The starting design was a 115-residue nanobody set against the Big-1 domain of YeeJ, an inverse autotransporter adhesin from Escherichia coli O157:H7. All structures and binding effects here were computed, not measured, and may be mistaken.

Target sequence: VASFIADPSTIAATNSDLSTLKATVEDGSGNLIEGLTVYFALKSGSATLTSLTAVTDQNGIATTSVRGAITGSVTVSAVTTAGGMQTVDITLV

Starting nanobody, numbered sequentially along the chain: QLQLVESGGGLVQAGGSMRLSCAASRNIIRYLMGWHRQAPGKQRELVAKILEDRPNYADSVKGRFTISRDNTKNTVYLQMNSLKVEDTAVYYCAAFDLFTYETYWGQGTQVTVSS

Here is the predicted structure of the unmutated complex.
């Protein structure tokens, strides 16, 4: 995973407000990789992921979302079967 | 809408150095940023791109050009060293939005390398 980004990175702790998570996957030469499964996991904090997996699209991007009911910091990881874990932080307020 | 404004172009002698800047009107964190160039009579070509802190370069500029970004200033840079006459082109800043898949372009800045 070459990039893992959340937008918005701050959401309300209403268990309904969503942050969209985008994982972008490149090979060692910077070519975007379509059709690769990305696995998402909660590394810390309390939150719910909309899906735990997604397959990269034609732009090498796999998408999920996250919500939560408890204020604080949440860390989500993204990894492929080829490795290359990345993390992103979401703030619940 | 994201606006991109390039600066820093001009005339330079072969073997010299030049630094281009691209100022964005908004935060650039969610964008794949890049520099492209178009020489007279040629198609626009990718020169360098940067995904977060991960740069990639066209073979023709590897080792001579360096792309970097400063997210606190919403600015992307292209440091061009060991310039050659064949580097003469209009250089364009580009931003690919990872969330909407839209691409935004700057107006371009002329770089002219004289022998």
């Amino acid at each position: 995973v070459a990039s893992f980004i959340a937008d918005p990175s701050t959401i309300a702790a209403t268990n309904s407000d969503l942050s969209t998570l985008k994982a972008t996957v490149e090979d060692g030469s910077g070519n975007l990789i379509e059709g690769l499964t990305v696995y998402f996991a909660l590394k810390s904090g309390s939150a719910t992921l909309t899906s735990l997996t997604a397959v990269t699209d034609q732009n090498g991007i796999a998408t999920t979302s996250v919500r939560g009911a408890i204020t604080g910091s949440v860390t989500v990881s993204a990894v492929t079967t080829a490795g290359g874990m990345q993390t992103v932080d979401i703030t619940l307020v | 809408q994201l606006q991109l404004v390039e600066s820093g172009g001009g005339l330079v002698q072969a073997g010299g150095s030049m630094r281009l800047s691209c100022a964005a009107s908004r935060n650039i964190i969610r964008y794949l940023m890049g520099w492209h160039r178009q020489a007279p009579g040629k198609q626009r070509e990718l020169v360098a791109k940067i995904l977060e802190d991960r740069p990639n370069y066209a073979d023709s500029v590897k080792g001579r050009f360096t792309i970097s970004r400063d997210n606190t200033k919403n600015t992307v840079y292209l440091q061009m060293n060991s310039l050659k006459v064949e580097d003469t082109a209009v250089y364009y800043c580009a931003a690919f939005d990872l969330f909407t898949y839209e691409t935004y372009w700057g107006q371009g800045t002329q770089v002219t390398v004289s022998s």

CDR2 lay over the target's strand residues Ala2, Ser3, Thr24 and Glu26, with binder Lys49 and Arg54 both forming salt bridges to that glutamate. CDR3 laid Phe96, Leu98, Phe99 and Tyr101 across a patch that included target Ile5, Lys22, Asn59 and Ile61. From CDR1, Arg30 paired with target Asp7.

## Step 1: Y101S

Binder Tyr101 hydrogen-bonded to target Asp57 and rested against Ile61. For this binder, Y101S was predicted to hinder binding severely. The model could no longer place the nanobody reliably, suggesting that the starting interface depended on the ring's bulk and reach.

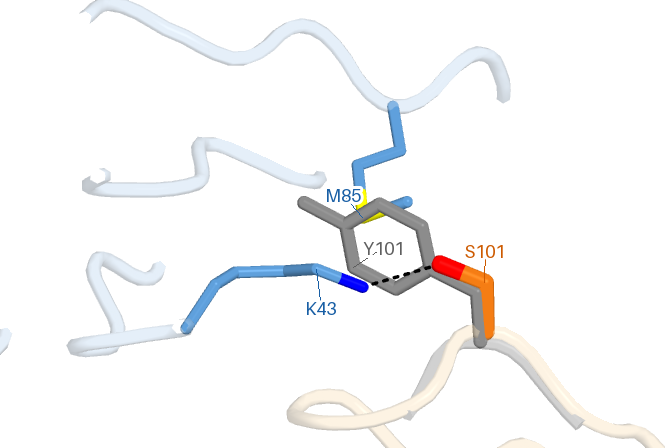
Y101S near target Lys43 and Met85, with the old binder overlaid on the new pose, the old side chain gray, the new one orange and target residues blue. Throughout, dashed lines are the polar contacts of just the one model drawn; only those that persist from model to model count as bonds in the text.

## Step 2: L98D

Leu98 in CDR3 also leaned on target Ile61. L98D likely made a far poorer binder than the running best. No convincing pose emerged, plausibly because a charged carboxylate is costly to bury against isoleucine.

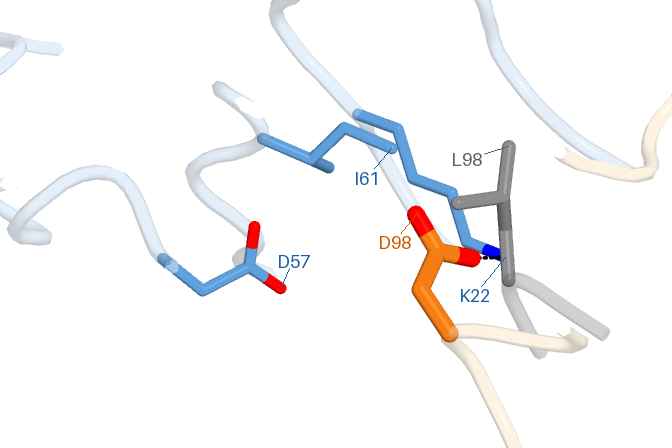
L98D near target Lys22, Asp57 and Ile61, with the old binder overlaid on the new pose.

## Step 3: I29M and L98N

Ile29 in CDR1 only grazed target Ile5, while binder Leu98 covered target Ile61. With I29M and L98N made, the nanobody was expected to bind much worse. Its placement was again uncertain. A polar residue at position 98 may explain this, as in step 2, although neither mutation was tested alone.

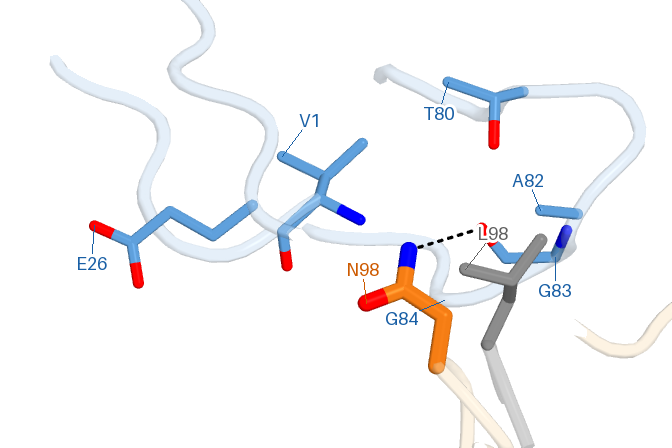
L98N with target Val1, Glu26, Thr80, Ala82, Gly83 and Gly84, the old binder overlaid on the new pose.

## Step 4: Y31F

Tyr31 in CDR1 had no lasting contact with the target. When Y31F went in, predicted affinity rose slightly, and this became the running best. Phe31 made no stable contact either, so the contacts did not explain the gain.

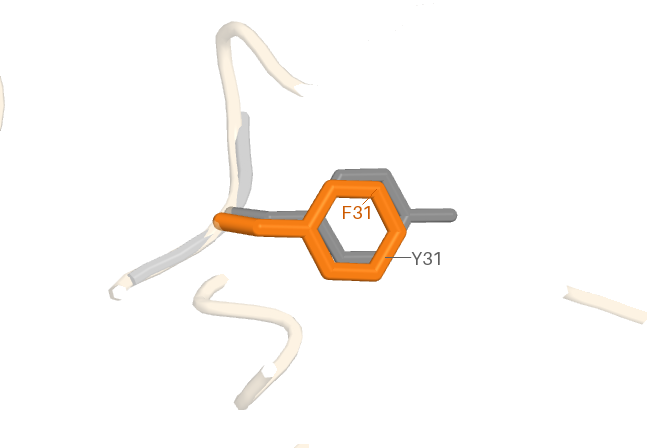
Y31F, with no target residue near enough to draw.

## Step 5: K49V

Lys49 in CDR2 paired with target Glu26 and hydrogen-bonded to the Gly30 backbone. K49V was flagged as probably far looser than the running best. The model found no dependable pose, perhaps because short, nonpolar valine could replace neither interaction.

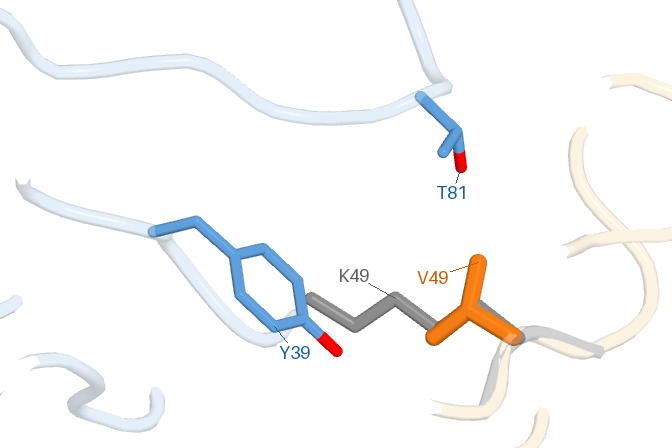
K49V near target Tyr39 and Thr81, with the old binder overlaid on the new pose.

## Step 6: L51K

Leu51 in CDR2 nestled among target Ala2, Ser3, Thr24 and Glu26. With L51K, modelled binding got much worse. No pose could be trusted. Despite the nearby glutamate, this spot probably suited a compact hydrophobic group better than a long, charged one.

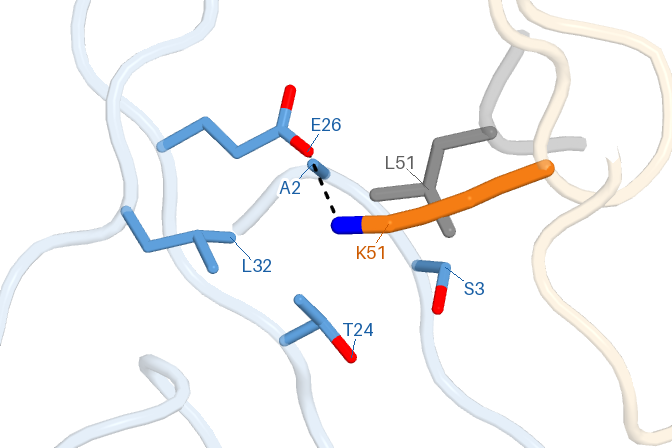
L51K with target Ala2, Ser3, Thr24, Glu26 and Leu32.

## Step 7: E52Q and N56H

In CDR2, Glu52 hydrogen-bonded to target Ser3 and the Phe4 backbone, and Asn56 to the backbone of target Ser29. For this binder, E52Q with N56H was predicted to help binding, and both were carried forward.

Gln52 merely rested on target Ser3. His56 lay along the target's Ser29–Gly30 loop, hydrogen-bonding to both backbones and to Glu26, while binder Lys49 lost its salt bridge. Histidine's ability to pack and hydrogen-bond at once may have helped, though this step could not separate the two mutations.

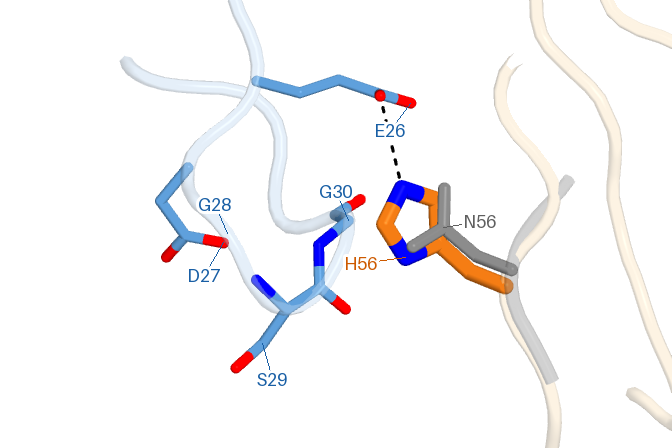
N56H with target Glu26, Asp27, Gly28, Ser29 and Gly30.

## Step 8: L51H and R54M

Binder Leu51 sat on the target's Ala2, Ser3, Thr24 and Glu26, and its CDR2 neighbour Arg54 touched Ala2 and paired with Glu26. L51H with R54M likely gave a much poorer binder than the running best.

His51 kept leucine's partners and added a hydrogen bond to target Glu26, but Met54 only brushed Ala2. In CDR3, Phe96 and Leu98 lost their packing, although polar contacts appeared elsewhere. Removing arginine's charge, burying a polar ring, or both could have been responsible.

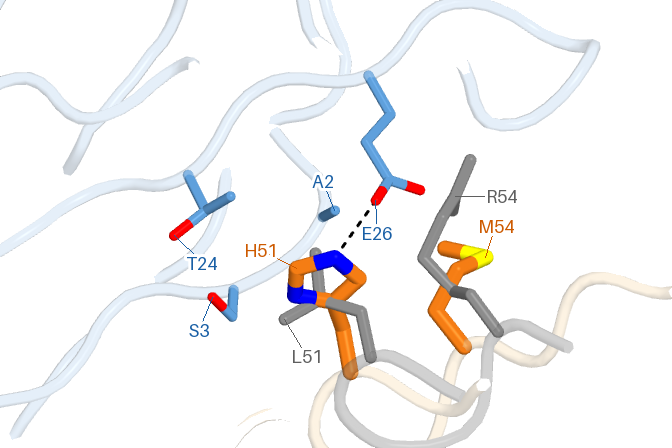
L51H and R54M with target Ala2, Ser3, Thr24 and Glu26.

## Step 9: H56Y

Binder His56 linked target Glu26 with the Ser29–Gly30 backbone. When H56Y was introduced, computed affinity fell. Tyr56 still bonded to Glu26 and covered the loop, but made neither backbone hydrogen bond. The larger ring perhaps fitted the loop less well, and restored polar contacts from binder Lys49 and Gln52 did not compensate.

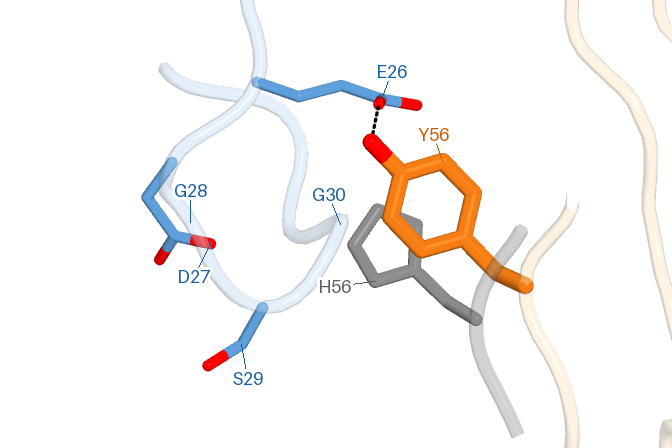
H56Y with target Glu26, Asp27, Gly28, Ser29 and Gly30.

## Step 10: L32Y

The binder's Leu32, in CDR1, made no consistent target contact. L32Y was flagged as probably much tighter than the running best, and was kept. Tyr32 hydrogen-bonded to target Glu26, presumably because its long ring delivered a hydroxyl where leucine offered none. Binder His56 took over from Leu51 in packing against that glutamate and lost its bond to target Ser29.

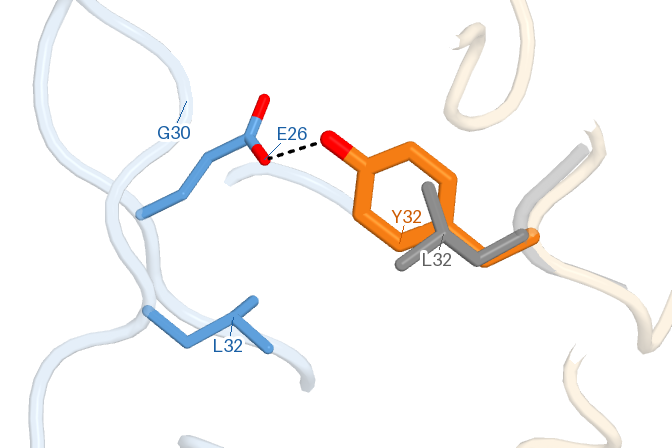
L32Y with target Glu26, Gly30 and Leu32.

## Step 11: Y101S

Binder Tyr101 still bonded to target Asp57 and now touched Asn59 as well as Ile61. With Y101S, predicted binding stayed about where it was, and the running best kept its tyrosine. Ser101 hydrogen-bonded to target Asn59, and binder Arg30 settled against target Ile5. The contrast with step 1 suggested that the added contacts around Glu26 had made this ring dispensable.

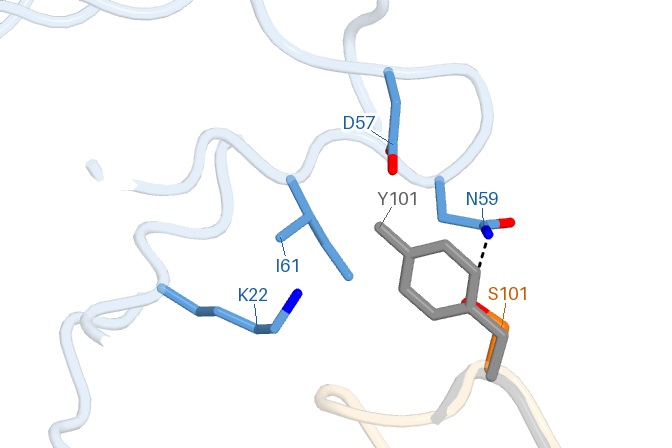
Y101S with target Lys22, Asp57, Asn59 and Ile61.

## Step 12: H56N

Binder His56 bonded to target Glu26 and the Gly30 backbone, and lay against both and Ser29. For this binder, the reversion H56N was predicted to hinder binding. Asn56 retained only the Gly30 bond. This isolated a contribution from histidine, probably because it alone of the three residues tried hydrogen-bonded to both the glutamate and the loop.

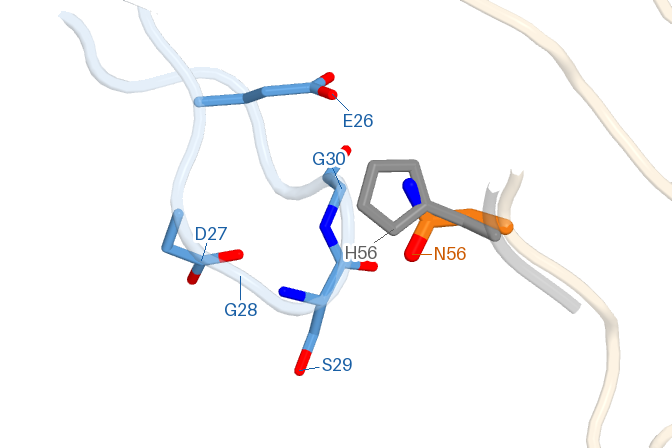
H56N with target Glu26, Asp27, Gly28, Ser29 and Gly30.

## Step 13: F31Y and Y32V

In CDR1, Phe31 had no regular target partner, while Tyr32 bonded to target Glu26. F31Y with Y32V likely made a far poorer binder than the running best. Neither new residue engaged the target steadily, and binder His56 also lost its Glu26 bond. Steps 4 and 10 pointed to position 32 as the likelier cause, though the mutations came together.

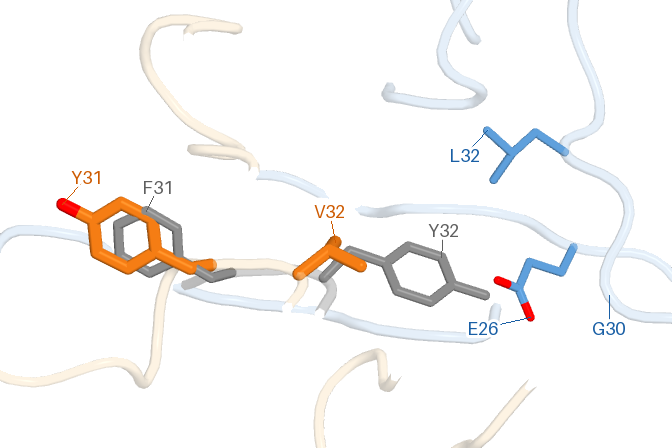
Y32V and F31Y with target Glu26, Gly30 and Leu32.

## Step 14: F31Y and Y32R

These mutations again replaced the binder's unengaged Phe31 and its Tyr32, the partner of target Glu26. With F31Y and Y32R made, the nanobody was expected to bind much worse. Arg32 formed no salt bridge and only skimmed the target's Leu32. Binder Lys49 regained its pairing with Glu26, but His56 lost hold of that residue. Positive charge seemingly could not replace a well-placed hydroxyl, although F31Y may have contributed.

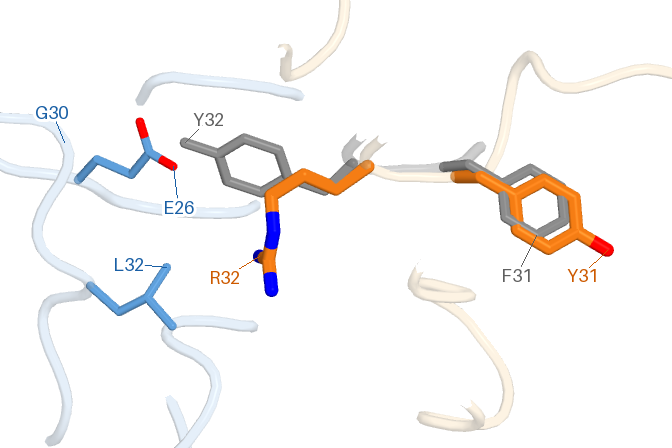
Y32R and F31Y with target Glu26, Gly30 and Leu32.

## The final design and the target's preferences

The best design came from step 10. It carried Y31F, L32Y, E52Q and N56H, had a confidently modelled interface, and was predicted to bind far better than the start.

Final sequence: QLQLVESGGGLVQAGGSMRLSCAASRNIIRFYMGWHRQAPGKQRELVAKILQDRPHYADSVKGRFTISRDNTKNTVYLQMNSLKVEDTAVYYCAAFDLFTYETYWGQGTQVTVSS

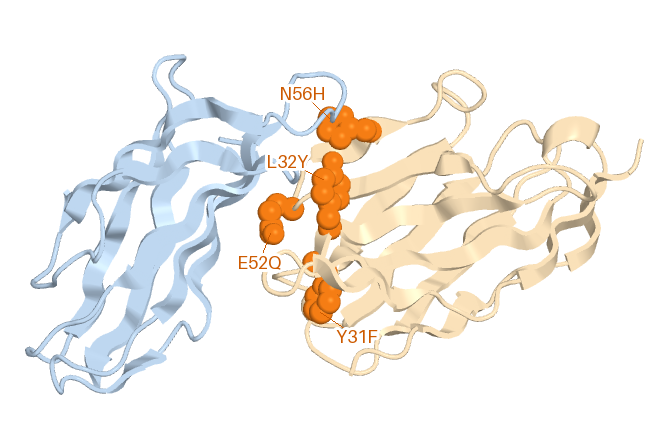
The final complex, with the target pale blue, the binder pale orange and side chains that differ from the start as orange spheres.

The predictions favored surrounding target Glu26 with well-placed polar partners: tyrosine at binder position 32, histidine at 56 to hold the adjoining loop too, and possibly arginine at 54. They also favored lysine at 49 beside target Gly30, and hydrophobic leucines at 51 and 98 against the strands. Binder Arg30, Phe96 and Phe99 supplied a salt bridge and aromatic packing, but were never varied.

The predictions disfavored charge at binder positions 51 and 98, valine at 49, and tyrosine or asparagine at 56. Designs with valine or arginine at 32 also fared poorly. Shrinking Tyr101 was tolerated only after the interface had been reinforced elsewhere.